Nanobody variants against a response regulator receiver:ANTAR protein

The binder covers a mostly helical surface in the C-terminal part of its target, a response regulator receiver:ANTAR protein. Methionines and leucines lie there alongside glutamines and charged side chains.

Target sequence: MIEAGFEVIDESGLIIDLPARVEAVRPDVILIDTESPGRDVMEQVVLVSRDQPRPIVMFTDEHDPGVMRQAIKSGVSAYIVEGIQAQRLQPILDVAMARFESDQALRAQLHARDQQLAERKRIELAKGLLMKMKDCNEEDAYTLMRRQEMSRQQKLIQVAEQIIAMSELLG

Starting nanobody sequence: EVQLVESGGGLVQPGGSLTLSCAASGFTVIDYIMAWYRQAPGKKRELVAFILIGFLIMYMDSVKGRFTISRDNAKNSVYLQMNSLRAEDTAVYYCAARDVPTRELSWGQGTLVTVSS

Predicted starting complex, target first:
Amino acid sequence: MIEAGFEVIDESGLIIDLPARVEAVRPDVILIDTESPGRDVMEQVVLVSRDQPRPIVMFTDEHDPGVMRQAIKSGVSAYIVEGIQAQRLQPILDVAMARFESDQALRAQLHARDQQLAERKRIELAKGLLMKMKDCNEEDAYTLMRRQEMSRQQKLIQVAEQIIAMSELLG
Amino acid sequence: EVQLVESGGGLVQPGGSLTLSCAASGFTVIDYIMAWYRQAPGKKRELVAFILIGFLIMYMDSVKGRFTISRDNAKNSVYLQMNSLRAEDTAVYYCAARDVPTRELSWGQGTLVTVSS
Repeated sequence: MIEAGFEVIDESGLIIDLPARVEAVRPDVILIDTESPGRDVMEQVVLVSRDQPRPIVMFTDEHDPGVMRQAIKSGVSAYIVEGIQAQRLQPILDVAMARFESDQALRAQLHARDQQLAERKRIELAKGLLMKMKDCNEEDAYTLMRRQEMSRQQKLIQVAEQIIAMSELLG
Repeated sequence: EVQLVESGGGLVQPGGSLTLSCAASGFTVIDYIMAWYRQAPGKKRELVAFILIGFLIMYMDSVKGRFTISRDNAKNSVYLQMNSLRAEDTAVYYCAARDVPTRELSWGQGTLVTVSS
């Protein structure tokens, strides 16, 4: 269920503390209605998209492709060069929300991949340390780490972190 | 409350053997990294041997083949069997338990090992 949306009308080119408004209202969607989005509007969009991501739909008279691309890059989910029209609002919101959800899913996948890569690097470091400490080859070190993993239902990263921590204490 | 009590230290001749014991209370040794450290006069405390959670055991190079760390889960205790002792092994030996999530170390009071002819 869409809890709430709110509209920001930028008649003066000044939007003060959009992140604070978003935190207080906690809207399902943000509508920005502006004749032309200035730097201040774009900076506020970046802050919200970074810290409190929400679908953002921008209605504007500004049709410069460069400004449009900057708005999208800043976190706008839909950039509409026309005024708000009641009969078209729901289809626009539906598309913007679907695109936002797709983008958030992709960002979650990238974060998960980055985490997996970081864990792999730690496991490789631990394997190298174990090879040195046990004077064994890579296959033997990995076999020991896997056996250690299984002995107490630990994750391989947990085994790796123990090896790294104790190796640092050895000096 | 976590407690570690070392015992078994003493005076021994070079080439001799000694068994150190560490009785743990307030926690279960199988759930911690258990370690022996030592500190010789005027030197920094150094890691001698450890057992990870599980079975993996490591030794510092100078004691490999001479020292054996072990764990008795039924007695909630850790041991250090020291063989072929040398004068350079003279130190206060400490049992330690490392809590993996918090990285906190708990220490015993230490037991003195003197290797002298």

All structures and binding effects described here are inferred by computation, not observed in experiments. Numbering runs sequentially along each chain, without an antibody scheme. The binder ends at 117, so higher numbers always belong to the target.

In the starting model, the binder's CDR1 loop meets target Arg152, CDR2 stretches from there past Gln148 to Met133, and CDR3 touches Gln162. Each trial makes one or more replacements in the reference, the best design so far, and is compared with it.

1. Does I53T+G54S+F55G make the binder less effective at binding the target? Prediction: Yes, less effective, so the start remains the reference. In its CDR2, Ile53 rests on target Arg152 and Gln154, Phe55 lies against Arg147 and Gln148, and both form backbone hydrogen bonds to Gln148. The replacements remove hydrophobic bulk and a flexible glycine together. The variant cannot be placed reliably, and no single change can be blamed.

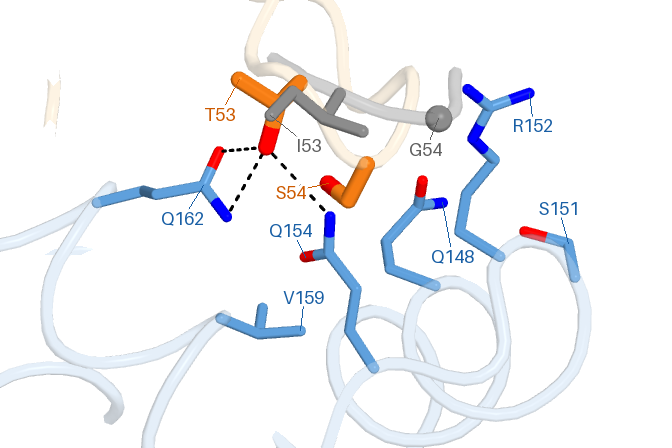
I53T and G54S near target Gln148, Arg152 and Gln162, with old side chains gray, new ones orange and target residues blue. Throughout, dashed lines are the polar contacts of just the one model drawn; the text goes by what most predictions agree on, which may be fewer bonds.

2. After M58E+R98K, does binding to the target go down? Prediction: No, it goes up, and this variant becomes the reference. In CDR3, Arg98 only grazes the target, whereas Lys98 lies against Ala165 and Leu169 and forms a salt bridge with Glu168. In CDR2, Glu58 loses most of methionine's contact with target Met133 and Lys134. The new charge pair may help, but neither replacement is tested alone.

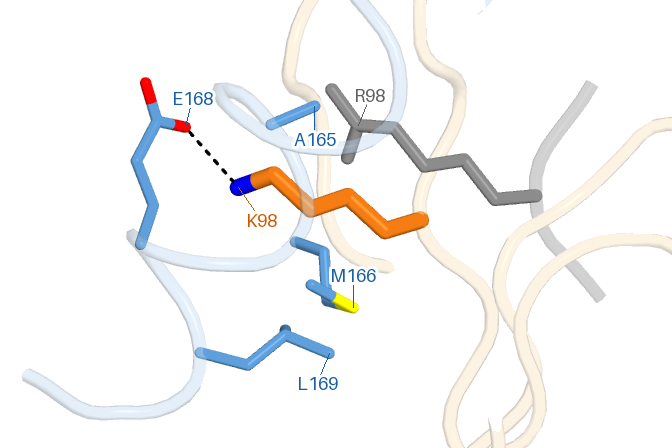
R98K with target Ala165, Met166, Glu168 and Leu169.

3. Should E58L go into an affinity-maturation round? Prediction: It is optional, as binding seems about the same, and the reference keeps Glu58. Leucine settles against target Met133 and Leu170, a reasonable hydrophobic match where glutamate hardly makes contact. However, binder Leu47 and Phe55 lose packing elsewhere, which may offset the gain.

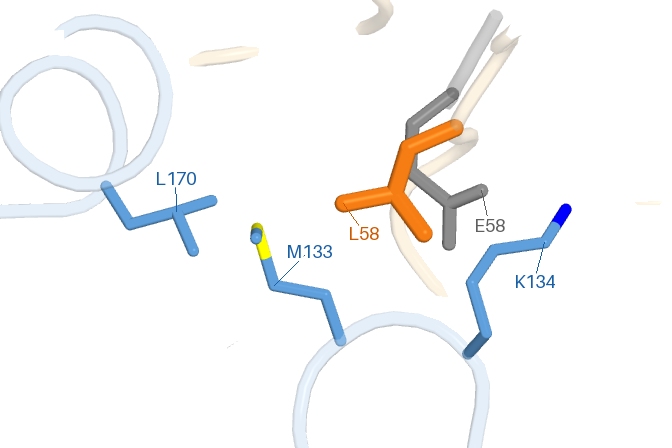
E58L with target Met133, Lys134 and Leu170.

4. How does I53T+V100P+R103N alter the interaction between binder and target? Prediction: The interaction is greatly diminished, and the reference stands. Binder Ile53 contacts target Arg152 and Gln162, while in CDR3 Val100 sits against a helix and Arg103 forms salt bridges with Glu161 and Glu168. Packing and charge pairing are both at risk, but no dependable model of the variant shows which gives way.

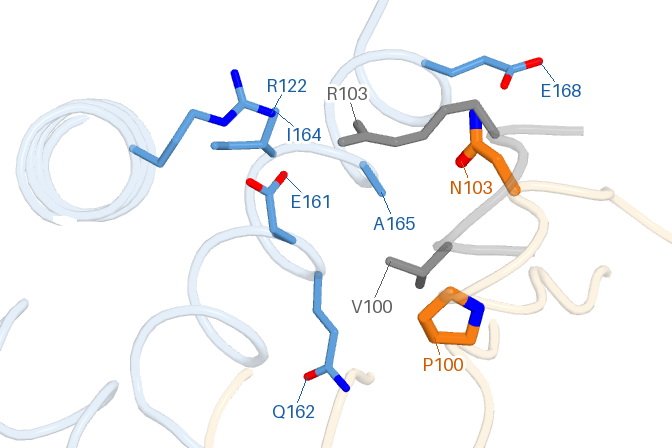
R103N and V100P with target Glu161, Gln162, Ala165 and Glu168.

5. Is V100Q positive, negative or null for affinity? Prediction: Strongly negative, most likely, so Val100 stays. This CDR3 valine fits against target Glu161, Gln162 and Ala165. With glutamine, no convincing bound arrangement emerges. The spot probably suits a compact nonpolar group, since even polar target residues offer carbon surfaces for packing.

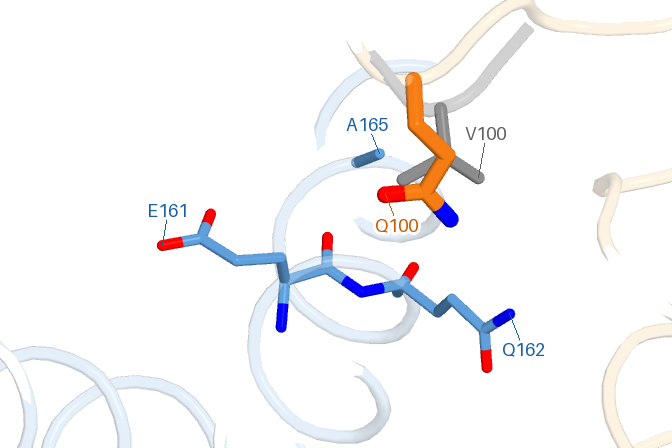
V100Q with target Glu161, Gln162 and Ala165.

6. Does I30Q render the binder less effective? Prediction: No, about equally effective, and Ile30 is retained. Both side chains at this CDR1 position lean on target Arg152. That contact apparently does not require a fully hydrophobic partner.

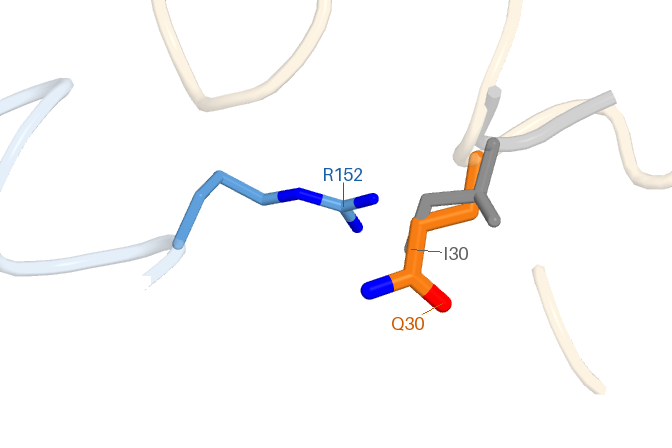
I30Q beside target Arg152.

7. Does binding fall after L52E+I53L? Prediction: Yes, it falls, and the pair is dropped. In the reference CDR2, Leu52 touches target Gln162 and Met166, and Ile53 touches Arg152 and Gln162. Burying a carboxylate beside methionine could be costly, but the variant's placement is uncertain and the altered branching at position 53 may also matter.

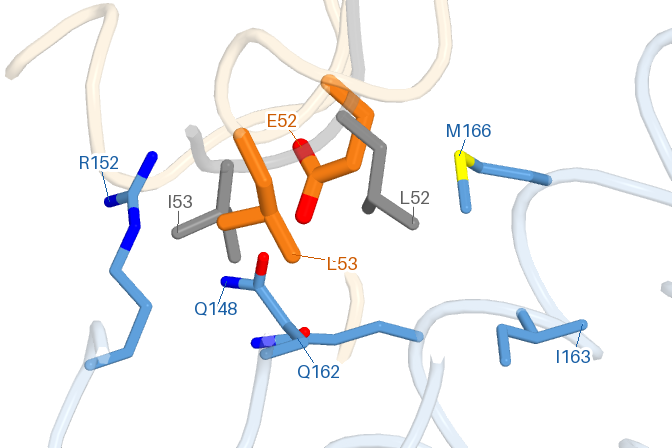
I53L and L52E with target Gln148, Arg152, Gln162 and Met166.

8. Does I53Q+F55H+K98H belong in an affinity-maturation round? Prediction: It is optional, with binding seemingly little affected, and the reference is unchanged. Binder Gln53 trades packing for hydrogen bonds to target Gln154 and Gln162. His55 loses phenylalanine's packing but bonds through its backbone to Gln148, and His98 gives up the Glu168 salt bridge while touching Met166. Gains and losses appear to balance.

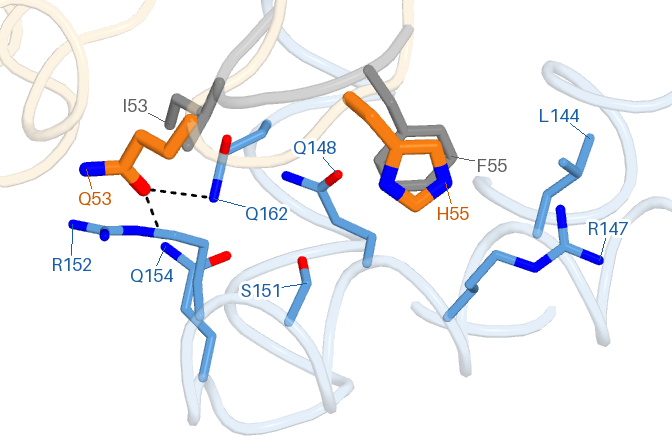
I53Q and F55H with target Leu144, Gln148, Gln154 and Gln162.

9. What does R103I do to the interaction? Prediction: It is sharply diminished, so Arg103 stays. This CDR3 arginine pairs with target Glu161 and Glu168, despite lying near the positive Arg122. Isoleucine cannot form those salt bridges, and the variant has no reliable position on the target. Losing a long, positive side chain is a plausible cause.

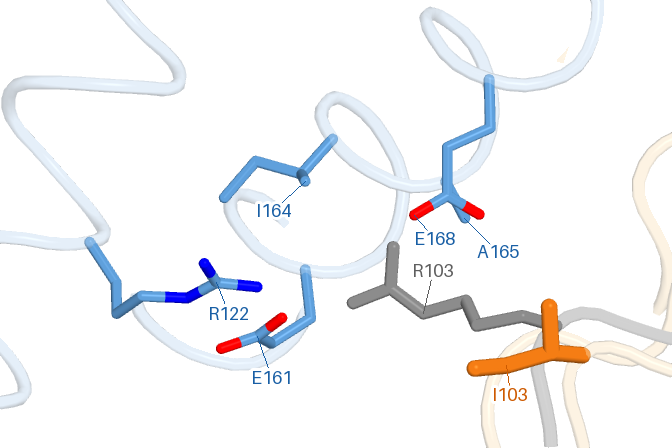
R103I with target Arg122, Glu161 and Glu168.

10. Does I30E+L105W rate as positive, negative or null for affinity? Prediction: Most likely very negative, and neither replacement is kept. Binder Ile30 rests on target Arg152, and Leu105 in CDR3 just brushes Leu169. Glutamate might seem a natural partner for arginine, and tryptophan offers more surface, yet no trustworthy complex results. The contacts do not explain this loss.

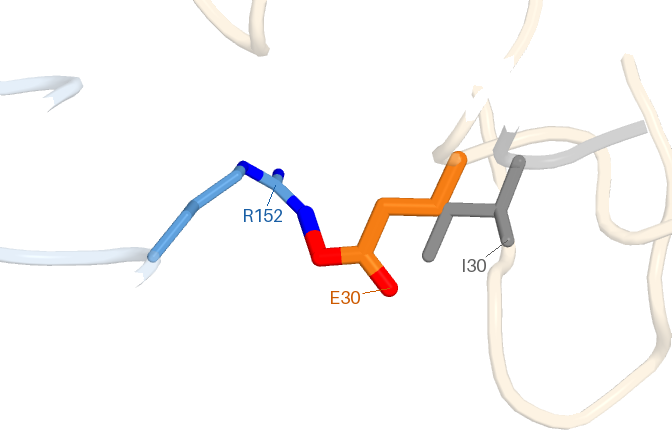
I30E beside target Arg152.

11. Does L52Y+F55M+R103Y leave the binder less effective? Prediction: Yes, far less effective, and the reference holds. The replacements alter CDR2 side chains that meet target Met166 and Leu144 and remove the arginine paired with Glu161 and Glu168. The new contacts cannot be modelled with confidence. Trial 9 suggests that losing Arg103 could be enough, though the other changes may contribute.

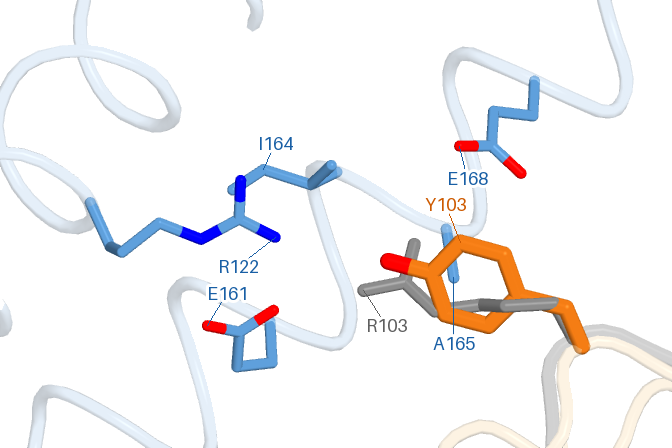
R103Y with target Arg122, Glu161, Ala165 and Glu168.

12. With I57K, does binding go down? Prediction: No, it goes up, and Lys57 joins the reference. This CDR2 position makes a backbone hydrogen bond to target Lys134 with either side chain, so its own contacts do not explain the gain. The effect may be indirect: binder Ile33 now reaches Gln162, framework Leu47 reaches Leu170, and the Ile53 backbone bonds to Gln154.

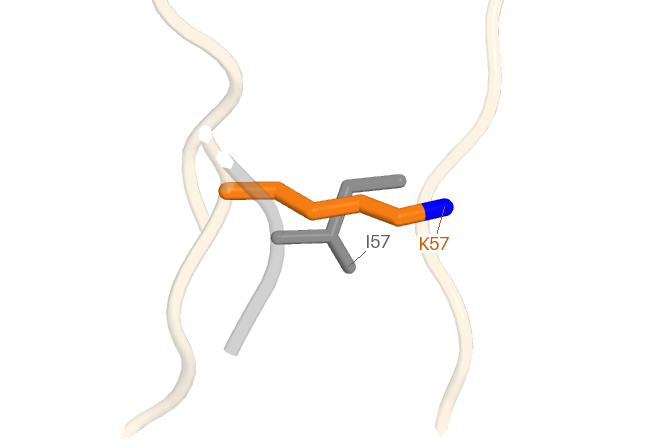
I57K, with no target residue near enough to be drawn.

13. Should F55G be included in affinity maturation? Prediction: Yes, it seems to boost binding, and it is carried forward. Removing this CDR2 ring sacrifices packing against target Leu144, Arg147 and Gln148 but preserves the backbone hydrogen bond to Gln148. Neighbouring Gly54 gains backbone bonds to Gln148 and Ser151, while Ile53 loses those to Gln148 and Gln154. Glycine may let the loop settle more favorably. The same replacement is part of the losing set in trial 1, so a group's outcome need not apply to each member.

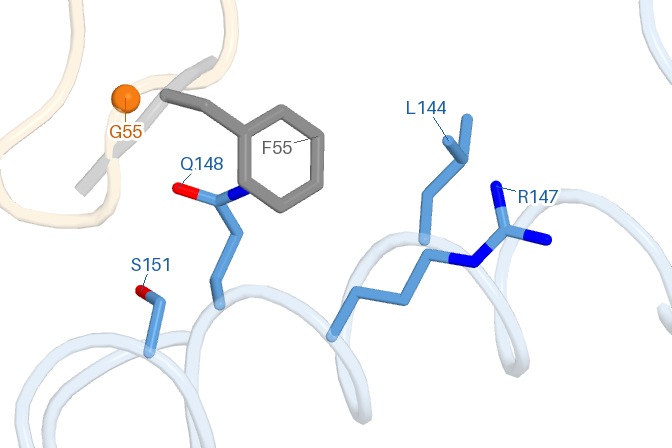
F55G with target Leu144, Arg147, Gln148 and Ser151.

14. How does I33H change the interaction? Prediction: It is greatly weakened, and Ile33 remains. This CDR1 isoleucine lies against target Gln162 and Met166. Histidine's flat, polar ring may fit that surface poorly, although the variant gives no reliable complex in which to check this.

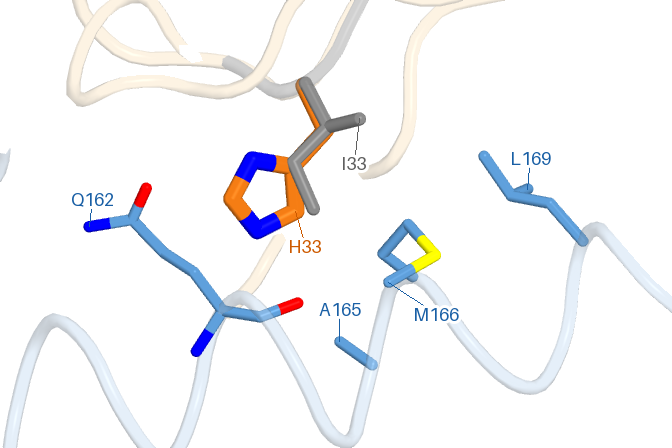
I33H laid onto the reference pose, with target Gln162, Ala165, Met166 and Leu169.

15. For affinity, is G54D positive, negative or null? Prediction: Strongly negative, most likely, so Gly54 is kept. Its backbone hydrogen bonds hold CDR2 close to target Gln148 and Ser151. Aspartate leaves the binder without a convincing placement, perhaps because a side chain here crowds the contact or restricts the loop's shape.

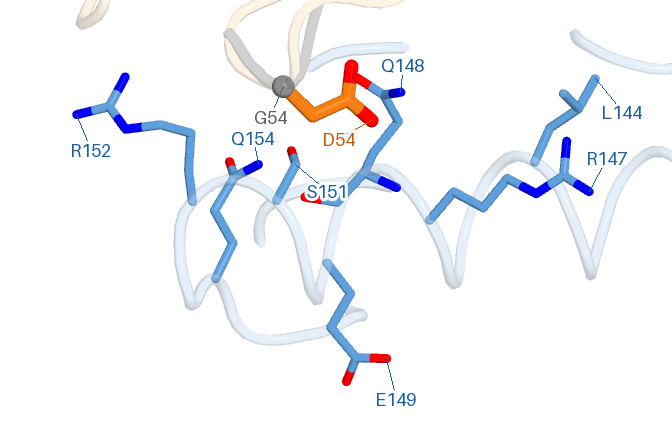
G54D laid onto the reference pose, with target Gln148, Glu149, Ser151 and Arg152.

16. Does G54M make the binder less effective? Prediction: Yes, less effective, and glycine stays again. Met54 gains packing against target Leu144, Gln148 and Gln162, plus a backbone bond to Gln162. However, binder positions 54, 55 and 56 lose their backbone bonds to Gln148, and Ile30 stops packing against Arg152. The added surface apparently does not repay that disruption.

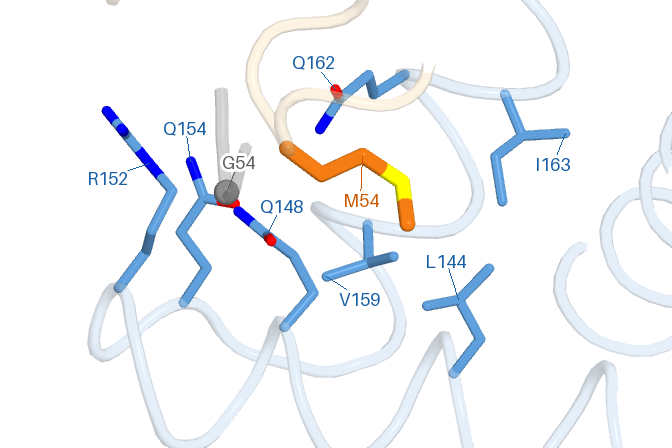
G54M with target Leu144, Gln148 and Gln162.

17. After K57Q+E58W+K98Y, does binding decline? Prediction: No, it rises, and all three enter the reference. Gln57 keeps the backbone bond to target Lys134. Trp58 spans Met133 and Leu170 and hydrogen-bonds to the Met133 backbone, while Tyr98 maintains contact with Ala165 and Leu169. Binder Leu56 also gains packing against Leu130 and Leu144. The reference's salt bridges from Glu58 to Lys134, Lys98 to Glu168 and Arg103 to Glu161 disappear. Better nonpolar contact may outweigh them, but the credit cannot be divided among the replacements.

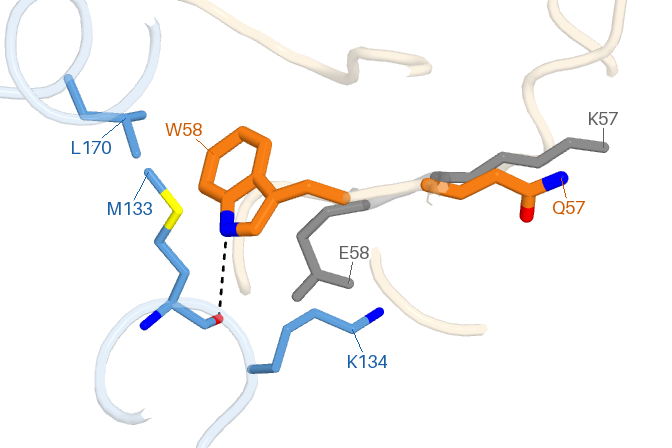
E58W and K57Q with target Met133, Lys134 and Leu170.

18. Should D31I+L52F+Y98R go into an affinity-maturation round? Prediction: No, it seems to undermine binding severely, and the reference stands. The set removes the salt bridge from CDR1 Asp31 to target Arg152, enlarges the lightly contacting Leu52, and puts a charge where Tyr98 meets Ala165 and Leu169. Any of these could hurt, and the variant's structure is too uncertain to tell them apart.

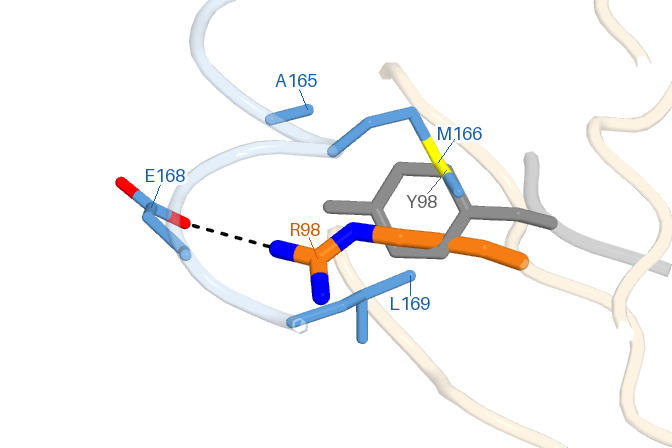
Y98R with target Ala165, Met166, Glu168 and Leu169.

The best design overall comes from trial 17 and differs from the start by F55G+I57Q+M58W+R98Y. It is predicted to bind far better than the start, and its interface is modelled with moderate confidence.

Final sequence: EVQLVESGGGLVQPGGSLTLSCAASGFTVIDYIMAWYRQAPGKKRELVAFILIGGLQWYMDSVKGRFTISRDNAKNSVYLQMNSLRAEDTAVYYCAAYDVPTRELSWGQGTLVTVSS

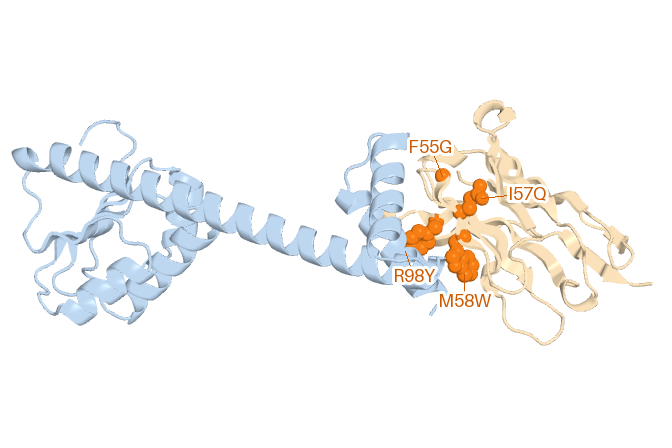
The whole final complex, with the target pale blue, the binder pale orange and side chains that differ from the start as orange spheres.

Against this target, the predictions favor a CDR2 whose backbone lies close to target Gln148 and Ser151, with glycine at binder positions 54 and 55. Around it they favor nonpolar side chains: Ile53 against Arg152 and Gln162, Leu56 against Leu130 and Leu144, Ile33 and Phe50 against Met166, and a compact Val100 against Glu161 and Gln162. Aromatic residues at 58 and 98, favored as a set with Gln57, cover target Met133, Ala165, Leu169 and Leu170. Position 57 bonds through its backbone and accepts polar side chains, and position 30 tolerates glutamine.

Among the binder's charges, the best design keeps Asp31 paired with target Arg152, although that pairing is never tested alone. The predictions also favor keeping Arg103, with the caveat that its salt bridges are absent from the final model. They disfavor a side chain at 54, histidine at 33 and glutamine at 100, and every set that replaces Leu52 also fares worse. Extra bulk is not expected to help when it costs CDR2 its backbone hydrogen bonds to target Gln148.